# Fitting a nanobody to an EthD family reductase

The surface this nanobody covers on an EthD family reductase from Natrarchaeobius combines hydrophobic strand residues with neighbouring helical segments that carry acidic and polar side chains.

Target sequence: MYKAVFMLSRAADLTQEEFVEYWETKHAPIATEIPNLERYAICPATDPEKSPHDGMAELAFESEDDLYAALDSDEFGRVQRDAGEFSDPDSVEFMIVDERAQTETDD

Starting nanobody: EVQLVESGGGLVQAGGSLGLSCSASGLTSGYNDMGWYRQAPGKQREFVARISGRGRTNYADTVKGRFTISRDNAKNTVYLQMNSLKPEDTAVYYCSSDFFGYREYWGQGTLVTVSS

Every structure here is computed, and every statement about binding is inferred from those models, with nothing measured. Numbering runs sequentially along each chain, not by an antibody scheme. Each mutant is compared with the parent, the best design so far. Substituted residues belong to the binder, and the residues they contact belong to the target.

## 1. Positions 29 and 54

What happens with arginine in place of Ser29, which grazes Gln80 from CDR1, and glycine in place of Arg54, which rests against Asp90 from CDR2?

Prediction: The mutant ranks far better and becomes the parent. Arg29 hydrogen-bonds to the backbone of Leu71 and Ser73 and lies along Gly77 and Gln80, while Gly54 bonds to Asp90 through its backbone. Arginine's reach probably supplies an anchor that serine cannot, though either substitution could contribute.

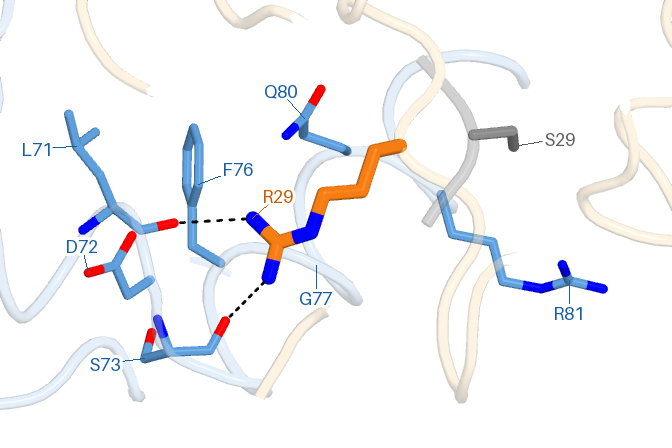
Arginine in place of Ser29, with the old side chain gray, the new one orange and target residues, including Leu71, Ser73 and Gln80, blue. Throughout, dashed lines are the polar contacts of just the one model drawn; some don't hold up in repeat predictions, and the text doesn't count them.

## 2. Position 100

In CDR3, Phe100 sits against the strand residue Phe94 and nearby Val92. How does leucine fare in its place?

Prediction: Binding is predicted to be severely impaired, and no reliable complex emerges. Leucine is hydrophobic too, so this patch may need the broad, flat face of a ring.

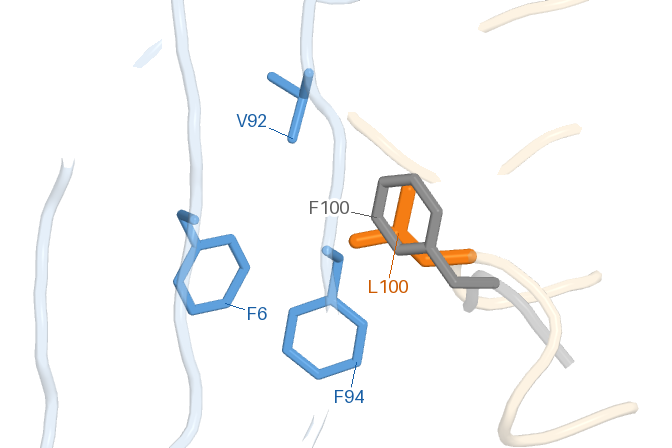
Leucine in place of Phe100, with target Phe6, Val92 and Phe94.

## 3. Positions 27, 32 and 102

Leu27 touches Gly77 and Arg78, and Asn32 hydrogen-bonds to Gln80. Tyr102 contacts Tyr68 and the strand from Phe94 to Ile96, bonding to the Ile96 backbone. What follows from tyrosine in place of Leu27 and leucine in place of both Asn32 and Tyr102?

Prediction: The mutant underperforms badly in silico and cannot be placed with confidence. Leucine side chains can make neither hydrogen bond, a plausible but unisolated cause.

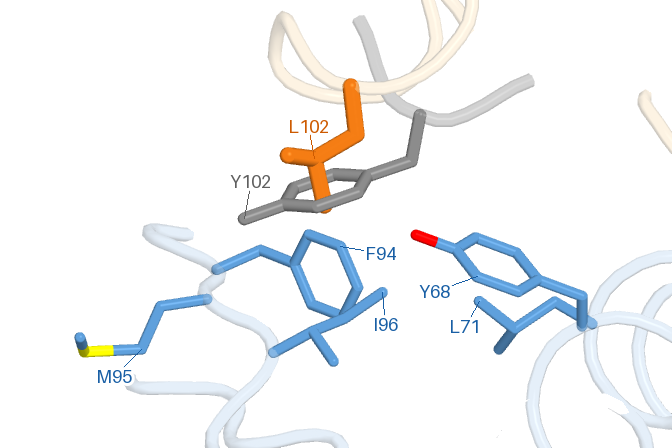
Leucine in place of Tyr102, with target Tyr68, Phe94, Met95 and Ile96.

## 4. Positions 27, 29 and 53

Leu27 meets Gly77 and Arg78, Arg29 bonds to the target backbone, and Gly53 skims Pro89 and Asp90. What about tyrosine in place of Leu27, lysine in place of Arg29 and asparagine in place of Gly53?

Prediction: This combination ranks worse. Asn53 leans on Pro89, but Tyr27 and Lys29 only brush the target. Lysine keeps the charge without the backbone bonds, hinting that arginine's forked tip matters.

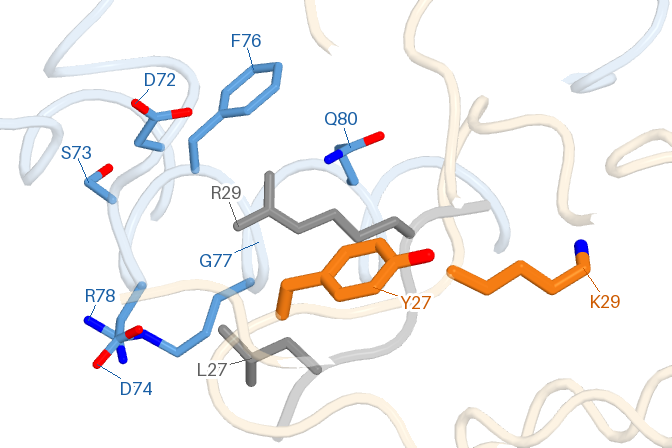
Lysine in place of Arg29 and tyrosine in place of Leu27, near target Ser73, Gly77, Arg78 and Gln80.

## 5. Positions 29, 102 and 103

Arg29 and Tyr102 both bond to the target backbone, while Arg103 touches Tyr68 and Leu71 and forms a salt bridge with Asp72. What is the effect of threonine in place of Arg29 and tryptophan in place of both Tyr102 and Arg103?

Prediction: The set is predicted to be strongly deleterious, leaving no trustworthy binding geometry. Three polar anchors change together, and the added bulk apparently cannot compensate.

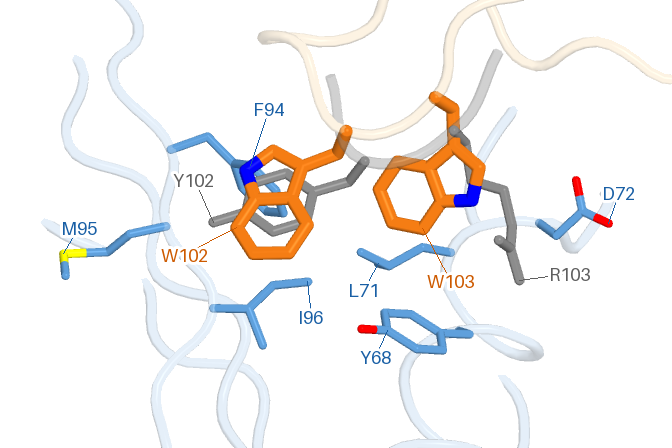
Tryptophan in place of Tyr102 and Arg103, near target Tyr68, Asp72 and Ile96.

## 6. Positions 103 and 105

Arg103 pairs with Asp72, and Tyr105 hydrogen-bonds to the same carboxylate. How does the design respond to threonine in place of Arg103 and leucine in place of Tyr105?

Prediction: It underperforms in silico. Thr103 keeps only the Tyr68 contact, Leu105 has no lasting partner, and the binder's Arg29 loses its Ser73 bond. Removing two partners of Asp72 probably loosens this edge.

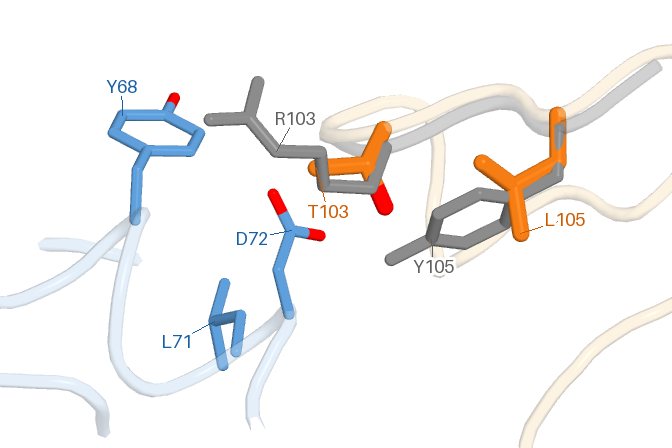
Threonine in place of Arg103 and leucine in place of Tyr105, with target Tyr68, Leu71 and Asp72.

## 7. Positions 53, 56 and 100

Gly53 lies near Pro89 and Asp90, Arg56 forms a salt bridge with Asp90, and Phe100 covers Val92 and Phe94. What comes of lysine in place of both Gly53 and Arg56, with leucine in place of Phe100?

Prediction: The mutant ranks far worse, with no dependable model of the complex. Leu100 did the same alone, so little can be learned about the lysines.

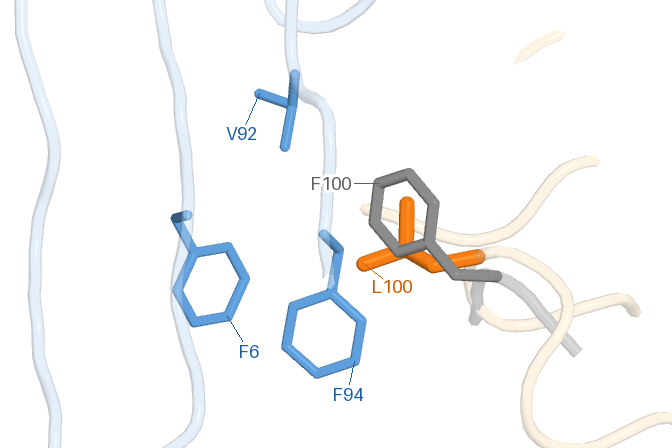
Leucine in place of Phe100, beside target Phe6, Val92 and Phe94.

## 8. Positions 30, 53 and 105

Gly30 and Gly53 make glancing contact around Pro89, and Tyr105 bonds to Asp72. What do tyrosine in place of Gly30, histidine in place of Gly53 and isoleucine in place of Tyr105 do?

Prediction: They are predicted to impair binding. Tyr30 meets Gln80, Arg81 and Pro89, and His53 bonds to the Pro89 backbone, but Ile105 leaves Asp72. The binder's Arg29 trades its Ser73 bond for a salt bridge with Asp72, and its Asn32 releases Gln80. These losses may outweigh the gains.

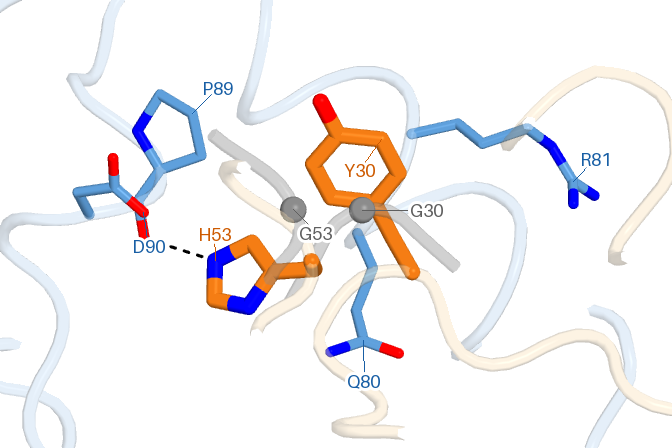
Tyrosine in place of Gly30 and histidine in place of Gly53, with target Gln80, Arg81, Pro89 and Asp90.

## 9. Positions 27, 31 and 56

Leu27 touches Gly77 and Arg78, Tyr31 nestles among Phe6, Gln80, Ala83, Pro89 and Val92, and Arg56 pairs with Asp90. What happens with valine in place of Leu27, phenylalanine in place of Tyr31 and threonine in place of Arg56?

Prediction: The trio is predicted to improve binding and is carried forward. Val27 adds Arg81, Phe31 keeps tyrosine's contacts, and Thr56 hydrogen-bonds to Asp90, although the binder's Arg103 leaves Tyr68 and Leu71. The largely nonpolar pocket may prefer a ring without a hydroxyl, but no substitution can be credited alone.

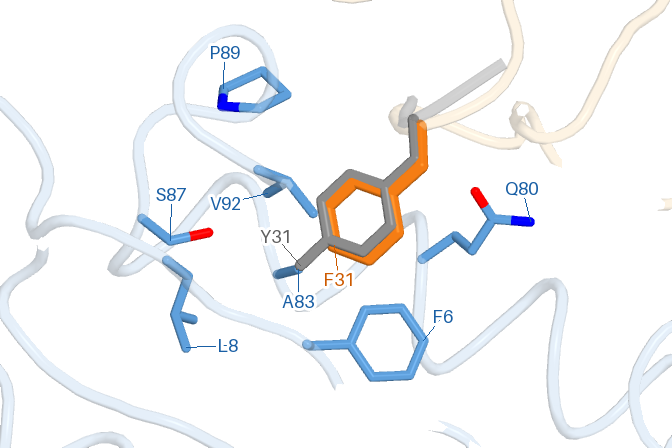
Phenylalanine in place of Tyr31, among target Phe6, Gln80, Ala83, Pro89 and Val92.

## 10. Positions 99, 103 and 105

Phe99 sits among Phe6, Leu71, Phe76, Gln80 and Phe94, while Arg103 and Tyr105 hold Asp72. What about leucine in place of Phe99, asparagine in place of Arg103 and histidine in place of Tyr105?

Prediction: The mutant ranks much worse, and its position on the target is unresolved. Leucine may underfill the aromatic pocket just as Asp72 loses its charged partner.

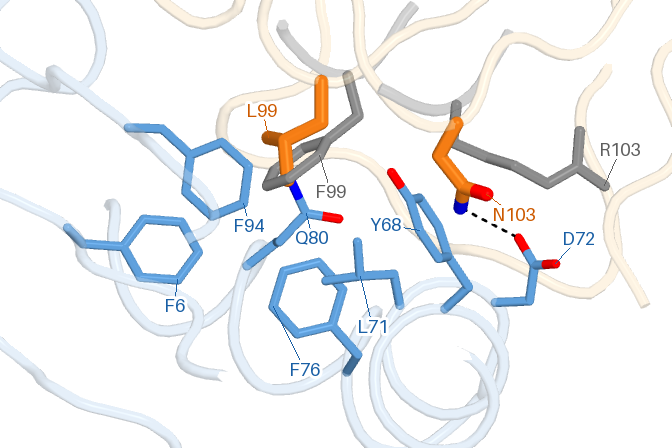
Leucine in place of Phe99 and asparagine in place of Arg103, near target Phe6, Asp72, Phe76 and Phe94.

## 11. Positions 27, 31 and 54

Val27 contacts Gly77, Arg78 and Arg81, Phe31 fills the pocket by Phe6, and the Gly54 backbone bonds to Asp90. How do threonine in place of Val27, histidine in place of Phe31 and aspartate in place of Gly54 fare?

Prediction: They are predicted to be highly deleterious. The binder shifts: Thr27 only grazes Gln80, His31 turns to the backbone of Pro89, Asp90 and Val92, and Asp54 makes no consistent contact. Lost hydrophobic packing and repulsion from Asp90 could both contribute.

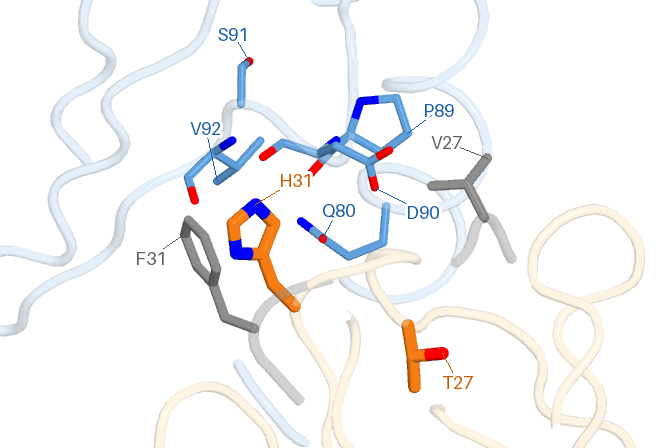
Histidine in place of Phe31 and threonine in place of Val27, with the old binder laid onto the new pose near target Gln80, Pro89, Asp90 and Val92.

## 12. Position 30

Gly30 makes only faint contact with Gln80 and Pro89. What does leucine do in its place?

Prediction: This mutant outperforms the parent in silico and replaces it. Leu30 settles against Arg81 and Pro89, probably filling empty space between the proline ring and the nonpolar stem of the arginine.

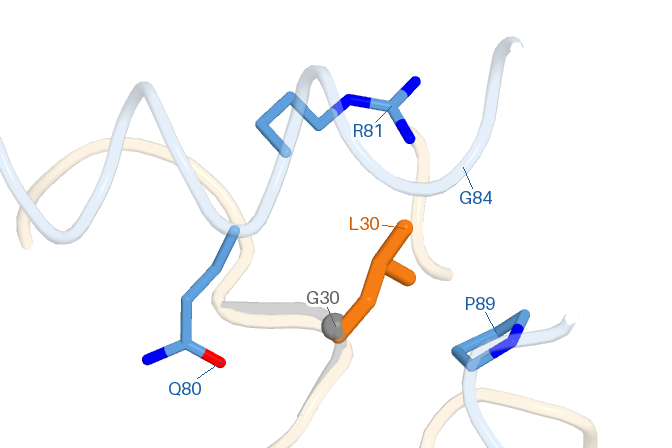
Leucine in place of Gly30, with target Gln80, Arg81, Gly84 and Pro89.

## 13. Positions 32 and 105

Asn32 hydrogen-bonds to Gln80, and Tyr105 to Asp72. What follows from arginine in place of Asn32 and glycine in place of Tyr105?

Prediction: Modelled binding is greatly impaired. Arg32 reaches the backbone of Pro89 and Val92 instead, Gly105 has no stable contact, and the binder's Val27 comes off the helix. The new bonds seem a poor exchange for the original pair.

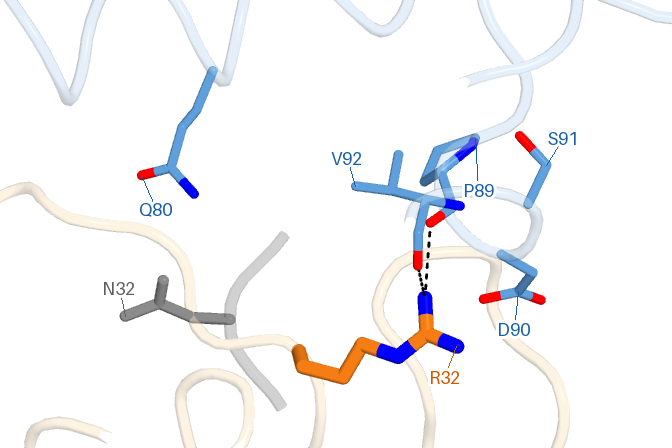
Arginine in place of Asn32, with target Gln80, Pro89 and Val92.

## 14. Position 29

In this parent, Arg29 bonds to the backbone of Leu71, Asp72 and Ser73 and lies along Gly77 and Gln80. How does tryptophan perform in its place?

Prediction: It ranks far worse. Trp29 merely brushes Leu71 and Gln80, and the binder's Val27 and Leu30 lose Arg81. This lone substitution supports the idea that arginine's multiple hydrogen-bond donors anchor CDR1.

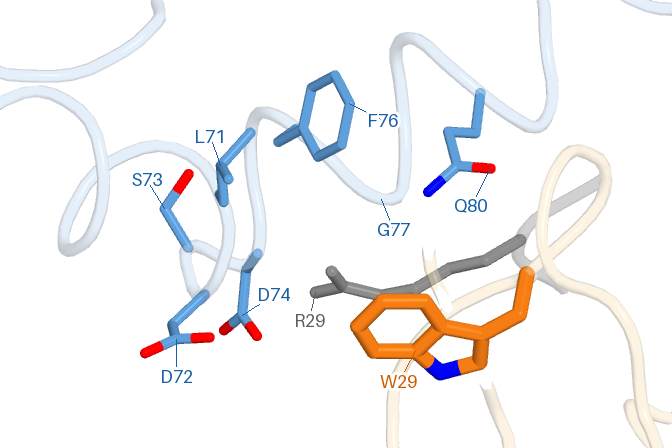
Tryptophan in place of Arg29, near target Leu71, Asp72, Ser73 and Gln80.

## 15. Positions 99 and 105

Phe99 occupies the pocket lined by Phe6, Leu71, Phe76 and Phe94, and Tyr105 bonds to Asp72. What is the effect of tyrosine in place of Phe99 and alanine in place of Tyr105?

Prediction: The pair underperforms by a wide margin in silico. Tyr99 gains a hydrogen bond to Gln80 but loses Leu71, and Ala105 falls out of contact. The hydroxyl may unsettle the ring's fit, though the missing Asp72 bond could also be responsible.

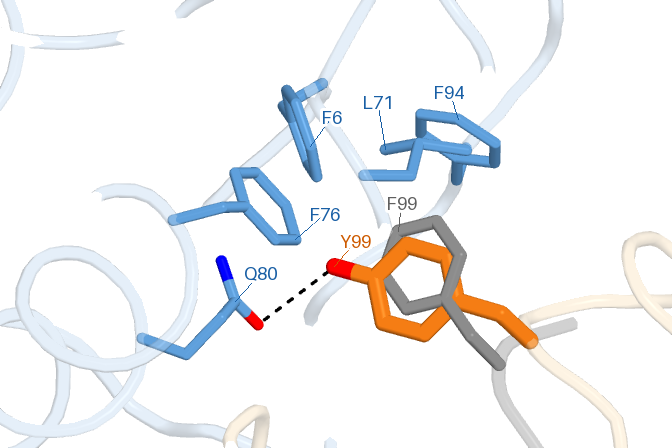
Tyrosine in place of Phe99, among target Phe6, Leu71, Phe76, Gln80 and Phe94.

## 16. Positions 28, 52 and 53

Thr28 skims Gly77, Gln80 and Arg81, Ser52 hydrogen-bonds to Asp90, and Gly53 lies near Pro89. What comes of arginine in place of Thr28, proline in place of Ser52 and glutamine in place of Gly53?

Prediction: The mutant ranks much worse. Arg28 stays peripheral and Gln53 touches Pro89, while both Pro52 and the binder's Thr56 lack the former bonds to Asp90. Proline has no hydrogen-bond donor and may also distort CDR2.

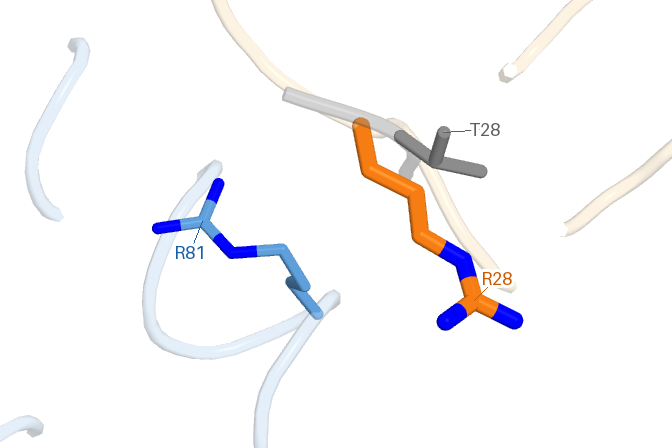
Arginine in place of Thr28, beside target Arg81.

## 17. Position 30

Leu30 rests against Arg81 and Pro89. What happens with asparagine in its place?

Prediction: The substitution is predicted to be strongly deleterious. Asn30 bonds to the backbone of Gln80 and Arg81 but gives up Pro89. Since the two side chains are similar in size, nonpolar character seems to count here.

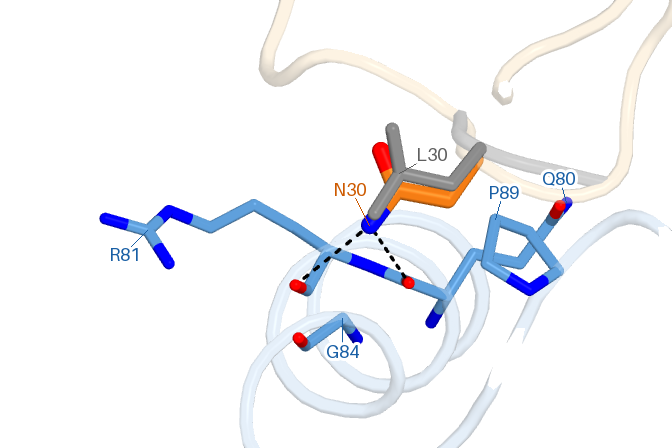
Asparagine in place of Leu30, with target Gln80, Arg81 and Pro89.

## 18. Position 30

And what about tryptophan in place of Leu30, at the same spot by Arg81 and Pro89?

Prediction: It ranks worse than the parent. Trp30 keeps both contacts, adds Gly84 and bonds to the Arg81 backbone. The contacts do not explain the decline, though the large ring may fit awkwardly.

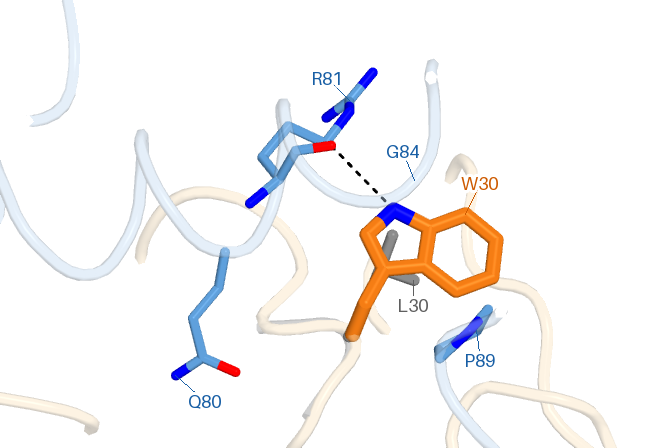
Tryptophan in place of Leu30, with target Arg81, Gly84 and Pro89.

## What does this target want from a binder?

The best design is mutant 12, which ranks far better than the start and has a confidently modelled interface. It carries Val27, Arg29, Leu30, Phe31, Gly54 and Thr56.

Final nanobody: EVQLVESGGGLVQAGGSLGLSCSASGVTRLFNDMGWYRQAPGKQREFVARISGGGTTNYADTVKGRFTISRDNAKNTVYLQMNSLKPEDTAVYYCSSDFFGYREYWGQGTLVTVSS

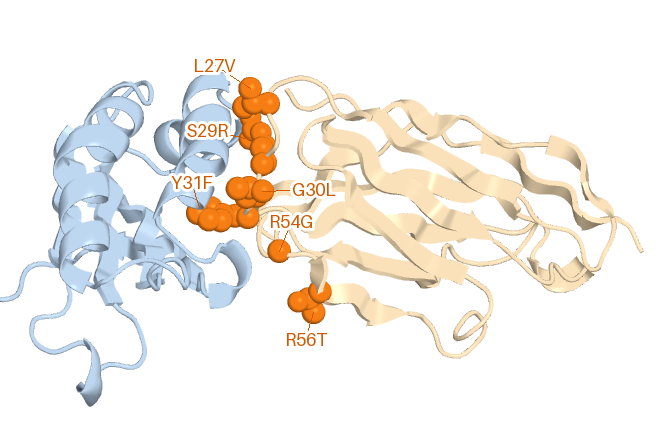
The final complex, with the target pale blue, the binder pale orange and side chains that differ from the start as orange spheres.

The predictions favor an aromatic core, with the binder's Phe31, Phe99, Phe100 and Tyr102 covering the target's Phe6, Val92, Phe94 and their neighbours. They also favor modest nonpolar side chains at binder positions 27 and 30, against the helix bearing the target's Arg81.

Around that core, the preferred polar anchors are the binder's Arg29 on the target backbone from Leu71 to Ser73, Asn32 on the target's Gln80, and Arg103 and Tyr105 on its Asp72. Small residues at binder positions 52, 54 and 56 hydrogen-bond to the target's Asp90.

Single substitutions argue most directly against leucine at 100, tryptophan at 29, and asparagine or tryptophan at 30. Combined ones suggest avoiding larger residues at 53, acid at 54, proline at 52 and the loss of Tyr105. In these models, extra contacts are no guarantee of gain, especially when they displace an existing anchor.